The target was an endonuclease from Alphaproteobacteria, with this sequence: MRTFEPTVYILASRYRGALYTGVTSDLLARIHQHRCGTFDGYAKRRGIESLVWFERHDDIEIAIRREKTIKRWSRQWKFNTIEASNREWRDLAVDLGFSPL

The starting design was a 75-residue minibinder: MKKLYANLTKAQLLRALRLAAKAYAATQDEDYQHAILAILDVLYENGYMSKARMKRFERWTDNPGEDNDYEELFQ

The predicted pose of the binder on its target:
């Protein structure tokens, strides 16, 4: 039986570059879709592909509200949040099994 | 998002860009940055904006703010 995994995530184009905040119930599938350009192809075209942060939740409605909250944060608050767990802005998708960008 | 801008005239695109830049400078909301980048793509693809000017706008979006006057980018 598949586990339902609500997740809020942030993609970046580069260190402190353009950011994309999203929410999904399947992070692996969503990252694949971003990298193939089959979900919001704009992000891929502008290179907003590196997974720099994510947060799992037990409840999709909580995840959706969290995603909306994070979208409204200043860039500095998003930077602080990312850098608290990922100071070097590593592509965390590699840890999930994706090839390096 | 680019589809929203694909049928606009150069003048309409530049007006939309100015409005999005103003909103982005005031809020830093990532949706306005995405709108700016989409408008820049359409301007560049239609030959209305040079690559160098598009890249200057893109760099400005990485460090927006009231002290970083985006109006100079339209000169």
């Amino acid at each position: 039986m598949r586990t339902f995994e609500p997740t809020v995530y942030i993609l970046a184009s580069r260190y402190r570059g353009a950011l994309y905040t999203g929410v999904t119930s399947d992070l692996l599938a969503r990252i694949h879709q971003h990298r193939c350009g089959t979900f919001d192809g704009y992000a891929k075209r502008r290179g907003i592909e590196s997974l720099v942060w994510f947060e799992r939740h037990d409840d999709i409605e909580i995840a959706i509200r969290r995603e909306k909250t994070i979208k409204r944060w200043s860039r500095q608050w998003k930077f602080n949040t990312i850098e608290a767990s990922n100071r070097e802005w590593r592509d965390l998708a590699v840890d999930l099994g994706f090839s390096p960008l | 998002m680019k589809k929203l801008y694909a049928n606009l005239t150069k003048a309409q695109l530049l007006r939309a860009l100015r409005l999005a830049a103003k909103a982005y400078a005031a809020t830093q909301d990532e949706d306005y940055q995405h709108a700016i980048l989409a408008i820049l793509d359409v301007l560049y693809e239609n030959g209305y904006m040079s690559k160098a000017r598009m890249k200057r706008f893109e760099r400005w979006t990485d460090n927006p703010g009231e002290d970083n006057d985006y109006e100079e980018l339209f000169q």

All structures and outcomes here are computed predictions, and none has been checked by experiment.

The first step, E30D, shortened a glutamate in the binder's third helix. Glu30 had rested against target Tyr20 and Thr21, hydrogen-bonded to Thr21's backbone and side chain, and formed a salt bridge with Lys78. The predicted effect on binding was negative. The variant could not be placed reliably on the target, which suggested that the charge needed glutamate's reach to be useful.

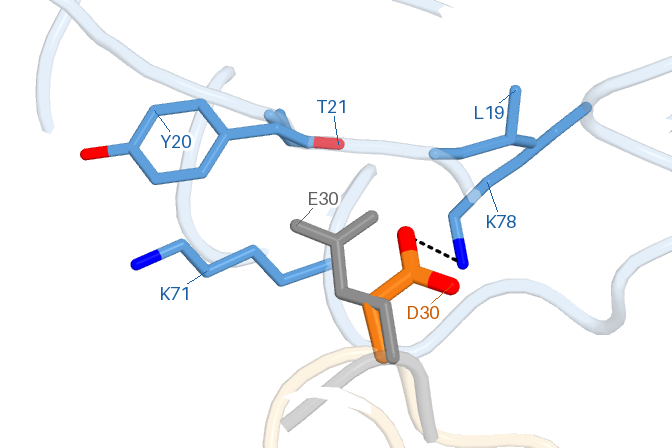
E30D, with the old side chain in gray, the new one in orange, and target residues including Tyr20, Thr21 and Lys78 in blue. Each close-up shows one of several predicted models, with close polar atoms joined by dashes; the text goes by what most predictions agree on, which may be fewer bonds.

In the same helix, L37K replaced a leucine that lay against target Tyr42 and Arg46 and hydrogen-bonded to Arg46 through its backbone. In the model, this variant performed worse than the baseline, still the starting design. No dependable binding arrangement emerged, plausibly because lysine put a positive charge beside that arginine.

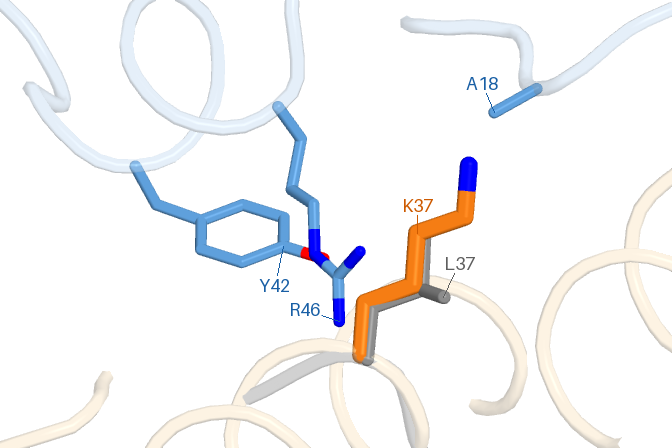
L37K, overlaid on the earlier pose, with target Ala18, Tyr42 and Arg46.

Y24Q changed a tyrosine in the second helix that only grazed target Arg75. The predicted outcome was a loss of affinity, and the binder's position became uncertain. So light a contact hardly explained this; the ring may have helped support the binder's own fold.

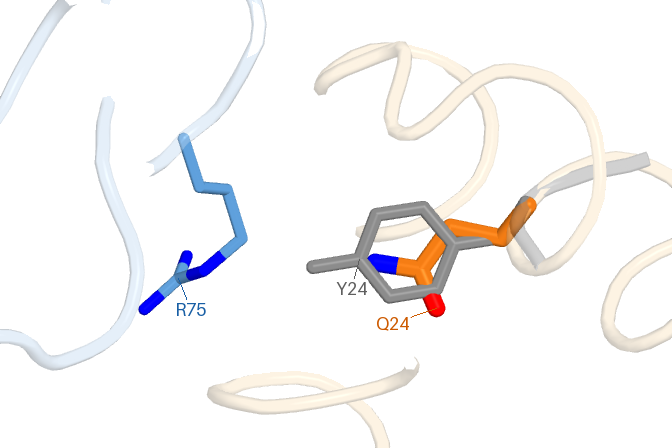
Y24Q beside target Arg75.

D29W, in the loop before the third helix, replaced an aspartate that had little contact with target Lys71. Its modelled binding outperformed the baseline, and the swap was carried forward. Trp29 lay against target Arg72 and hydrogen-bonded to its backbone, while binder Tyr24 gained a hydrogen bond to target Arg75. The larger residue probably helped seat the loop on the target.

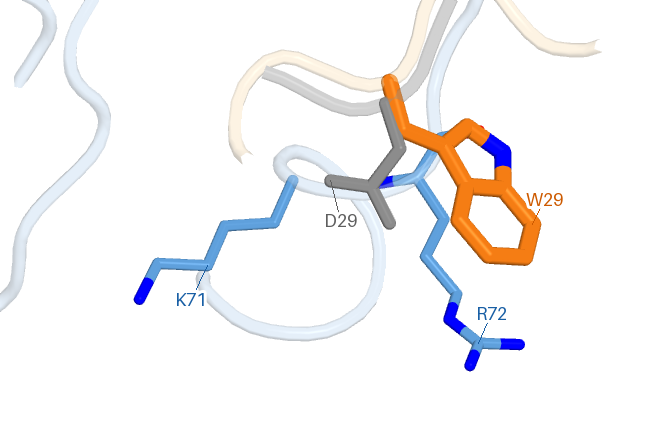
D29W with target Lys71 and Arg72.

D41W exchanged a third-helix aspartate that formed a salt bridge with target Arg46. This binder was expected to bind far less avidly than the baseline. It yielded no trustworthy complex, likely because the swap both removed a charge pair and introduced a bulky ring.

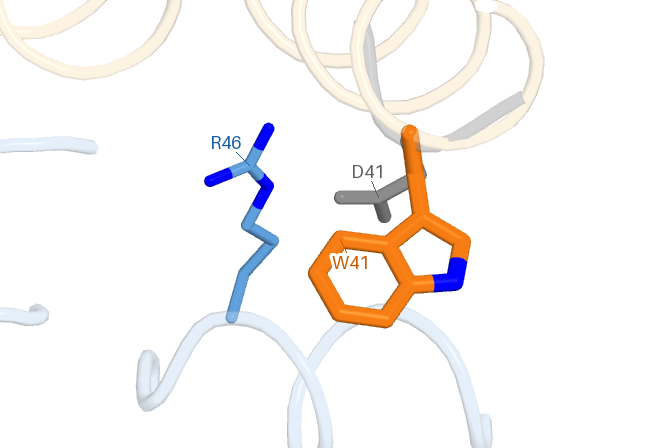
D41W, overlaid on the earlier pose, with target Arg46.

Y24F removed the hydroxyl from binder Tyr24, which by now both touched and hydrogen-bonded to target Arg75. Computed target engagement was comparable to the baseline, and tyrosine stayed. Phe24 kept the Arg75 contact without the hydrogen bond, and binder Asp62 lost contact with target Gly17. Set beside Y24Q, this suggested that the ring mattered more than the hydroxyl.

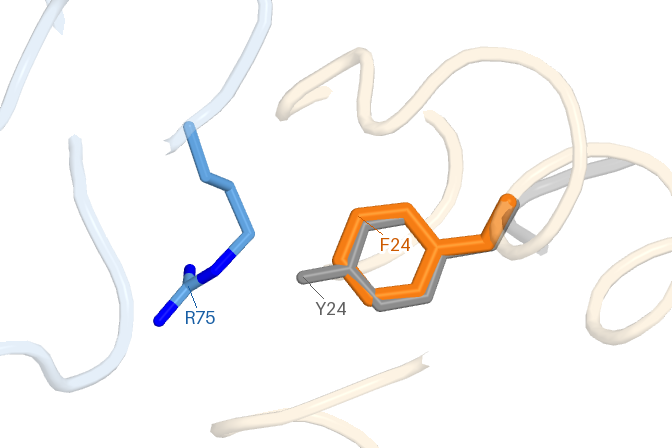
Y24F beside target Arg75.

L40W enlarged a third-helix leucine that just brushed target Arg46. The swap's predicted effect on binding was negative. The model settled on no clear placement, perhaps because the indole ring was too large for this position.

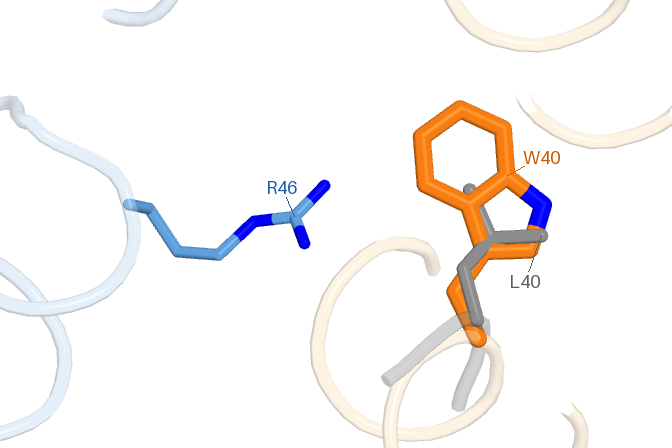
L40W near target Arg46.

L37F put an aromatic ring in place of the leucine lying on target Tyr42 and Arg46. The variant was predicted to perform better than the baseline and replaced it. Phe37 contacted target Ala18 and Arg46 and retained its backbone hydrogen bond to Arg46. Binder His34 gained a hydrogen bond to target Tyr42, while binder Gln33 lost one to target Arg75. A flat, uncharged ring probably suited the surface offered by alanine and arginine.

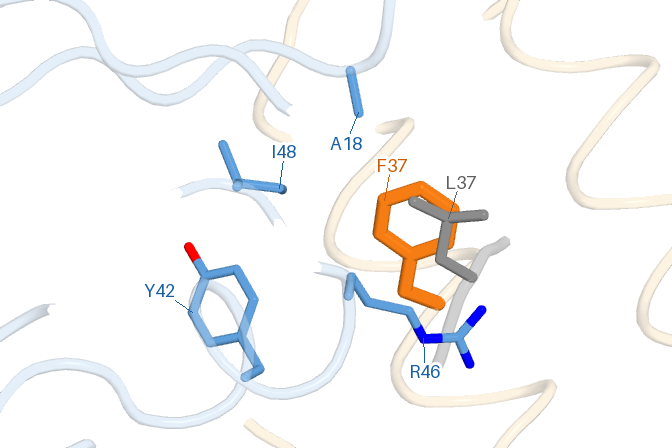
L37F among target Ala18, Tyr42, Arg46 and Ile48.

H34N altered a third-helix histidine that sat against target Tyr20 and Tyr42, with hydrogen bonds to Tyr42 and the Leu19 backbone. The prediction was essentially no change in affinity, so histidine remained. Asn34 kept only the Tyr42 interactions, but binder Gln33 left target Ala18 and took over the bond to Leu19. Binder Glu30 added contact with target Lys78 and a backbone-to-backbone hydrogen bond with Lys71. These neighbors may have compensated for the missing ring.

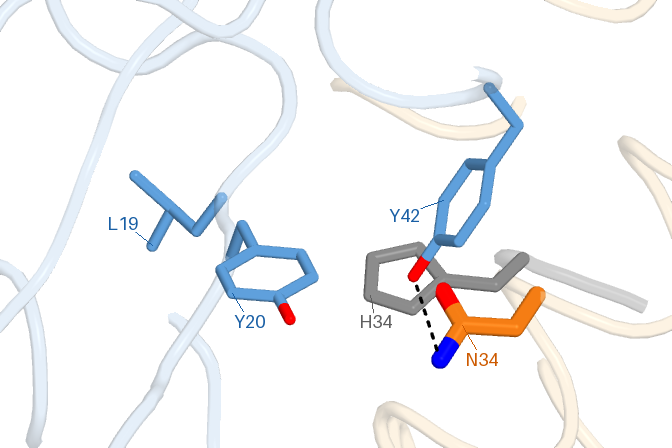
H34N with target Leu19, Tyr20 and Tyr42.

W29E put an acid in place of the loop tryptophan that leaned on target Arg72 and bonded to its backbone. Modelled binding paralleled the baseline, which kept Trp29. Glu29 still touched Arg72 but lacked the hydrogen bond, and binder Asp41 gained a salt bridge to target Arg45. A long acidic side chain near this basic stretch may have made up for the lost aromatic surface.

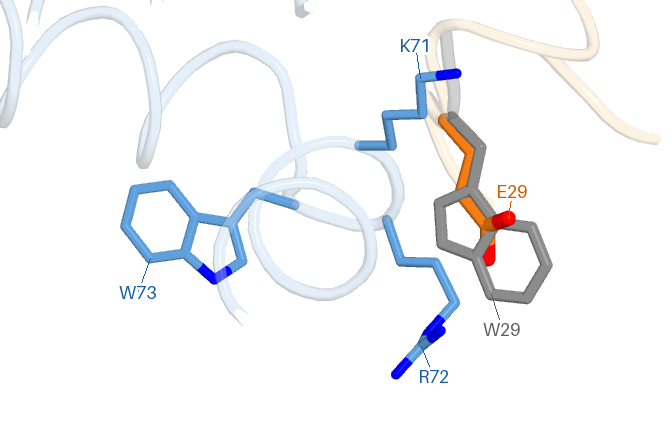
W29E with target Lys71, Arg72 and Trp73.

The next step, L40Y, returned to the leucine at the fringe of target Arg46. The resulting binder was expected to bind less avidly than the baseline. Tyr40 made fuller contact with Arg46, but hydrogen bonds were lost between binder His34 and target Tyr42, and between the binder's Phe37 backbone and Arg46. As with tryptophan, a large ring here may have disturbed how the helix sat.

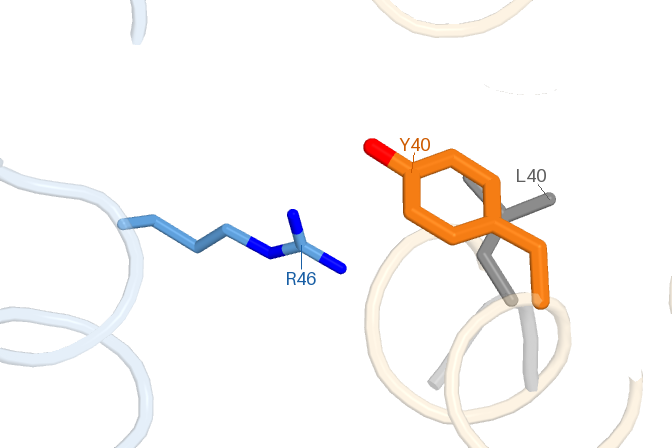
L40Y near target Arg46.

E30H replaced the glutamate that hydrogen-bonded to target Thr21, paired with Lys78, and lay against Tyr20, Thr21 and now Lys71. Predicted target engagement was sharply reduced relative to the baseline. No reliable complex was found; histidine presumably could not reproduce the carboxylate's charge pairing and hydrogen bonds.

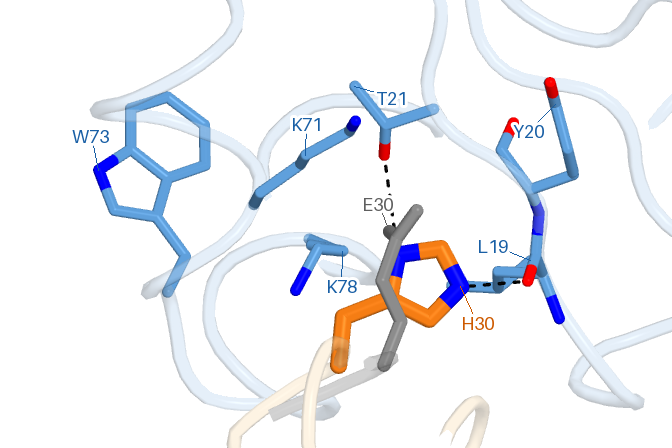
E30H with target Tyr20, Thr21, Lys71, Trp73 and Lys78.

W29Q substituted a neutral amide for the tryptophan alongside target Arg72. The computed effect on binding was negative. Gln29 nevertheless preserved both the contact with Arg72 and the bond to its backbone. Binder Tyr24 gained contact with target Arg75, while binder His34 lost its hydrogen bond to target Tyr42. The local contacts did not explain the decline, though glutamine offered neither tryptophan's broad surface nor glutamate's charge.

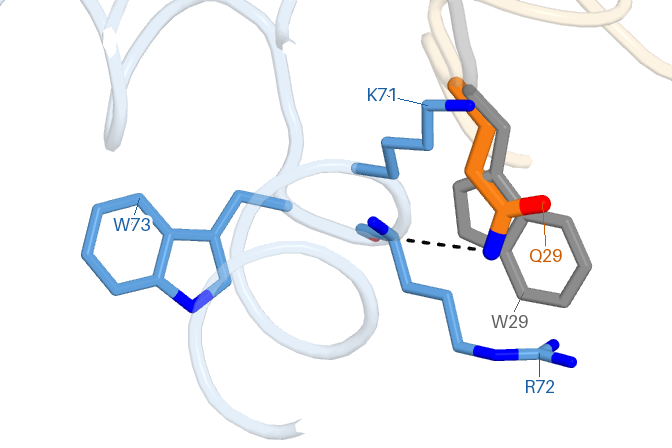
W29Q with target Lys71, Arg72 and Trp73.

E30K reversed the charge of the glutamate linking target Thr21 and Lys78. In the prediction, this variant performed far worse than the baseline. It had no well-defined position on the target, consistent with repulsion from Lys71 and Lys78 on top of the lost salt bridge.

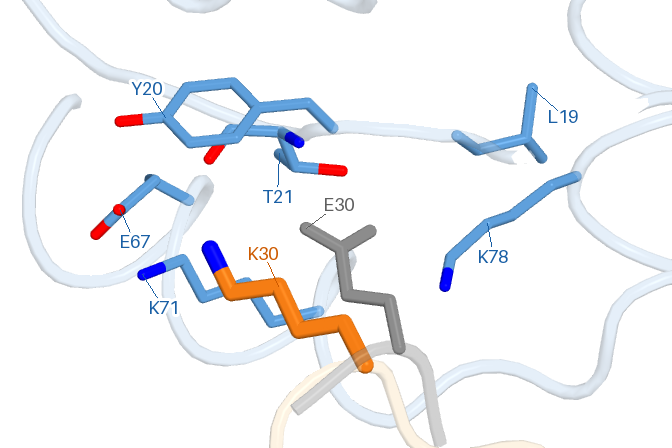
E30K, overlaid on the earlier pose, with target Thr21, Glu67, Lys71 and Lys78.

E30V put a short, branched side chain where glutamate had reached target Thr21 and Lys78. The predicted outcome was a large loss of affinity. The bound arrangement was left unresolved, probably because valine's side chain could supply neither hydrogen bonds nor charge.

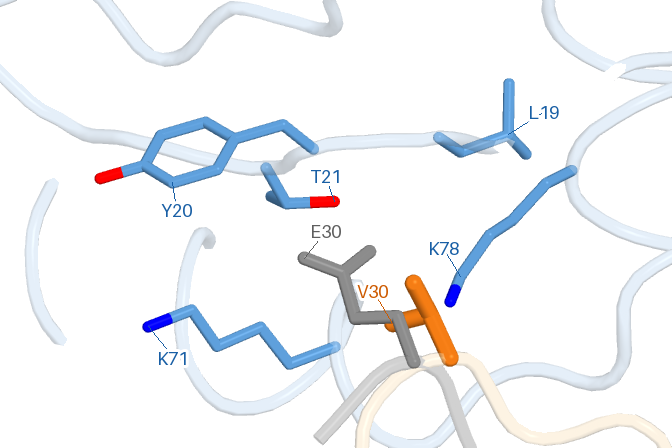
E30V with target Tyr20, Thr21, Lys71 and Lys78.

E30M exchanged the same glutamate, with its bonds to target Thr21 and Lys78, for a flexible nonpolar residue of similar length. Modelled binding underperformed the baseline by a wide margin. Again the binder could not be placed with confidence, suggesting that reach without a carboxylate was insufficient.

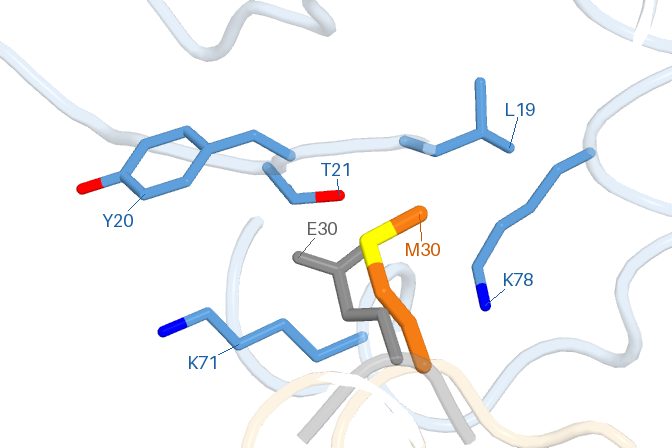
E30M with target Tyr20, Thr21, Lys71 and Lys78.

E66P changed a glutamate in the loop after the binder's fourth helix that made no consistent contact with the target. This binder was expected to bind far more avidly than the baseline, and the swap was kept. Pro66 made no lasting contact either, but binder Asp41 now lay against target Tyr42 and Arg45 and formed a salt bridge with Arg45. Binder Lys2 no longer sat near the like charge of Arg45, and binder Phe37 lost its backbone hydrogen bond to target Arg46. The benefit was presumably indirect: proline restricts backbone motion and may have steadied the binder in a better-fitting shape.

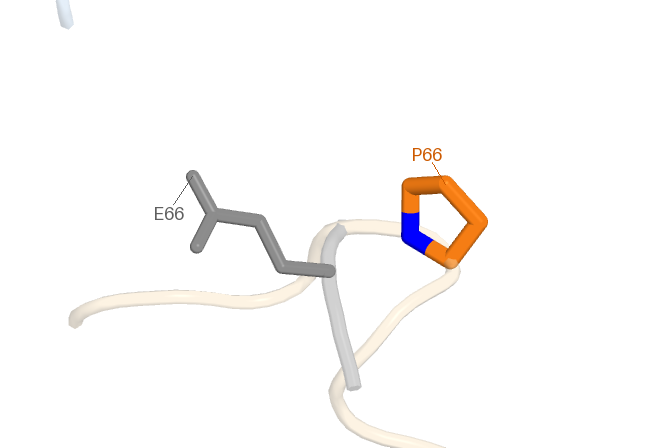
E66P, with the earlier binder overlaid on the variant's pose and no target residue near enough to draw.

The best design combined D29W, L37F and E66P. It had a confidently modelled interface and was predicted to bind far better than the starting design.

Its sequence was: MKKLYANLTKAQLLRALRLAAKAYAATQWEDYQHAIFAILDVLYENGYMSKARMKRFERWTDNPGPDNDYEELFQ

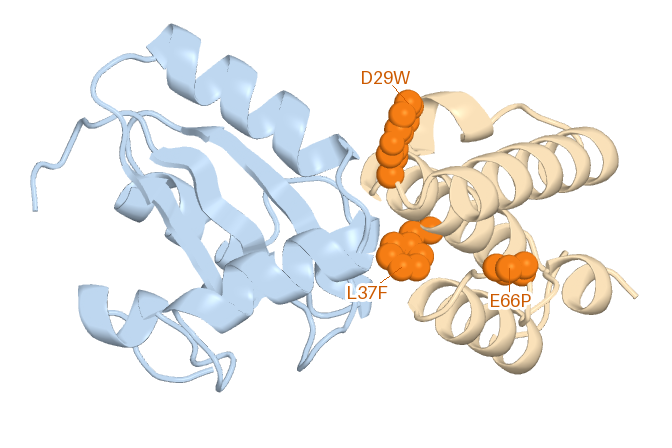
The whole final complex, with the target in pale blue, the binder in pale orange, and the side chains changed by D29W, L37F and E66P as orange spheres.

Overall, the predictions favored a binder that met this target's arginines and lysines with well-placed acids and a few aromatic rings, mostly along the third helix. The clearest requirement was glutamate at binder position 30, reaching target Thr21 and Lys78. Even aspartate fell short there, and every nonacidic replacement fared far worse. Binder Asp41, paired with target Arg45 and Arg46, also appeared important, although only tryptophan was tried in its place. Further salt bridges, never probed by a swap, joined binder Asp31, Glu45, Glu58 and Asp62 to target Lys71, Arg45, Arg46 and Arg14, respectively.

Around those charges, the predictions favored phenylalanine at binder position 37, which finished against target Ala18, Tyr42 and Arg46, and tryptophan or glutamate at 29, beside target Arg72. Position 34 accepted histidine or asparagine, each hydrogen-bonding to target Tyr42, and position 24 accepted tyrosine or phenylalanine. Proline was strongly preferred to glutamate at 66, despite lying outside the interface. The predictions argued against lysine at 30 or 37, glutamine at 24 or 29, large rings at 40, and trading the acid at 41 for bulk.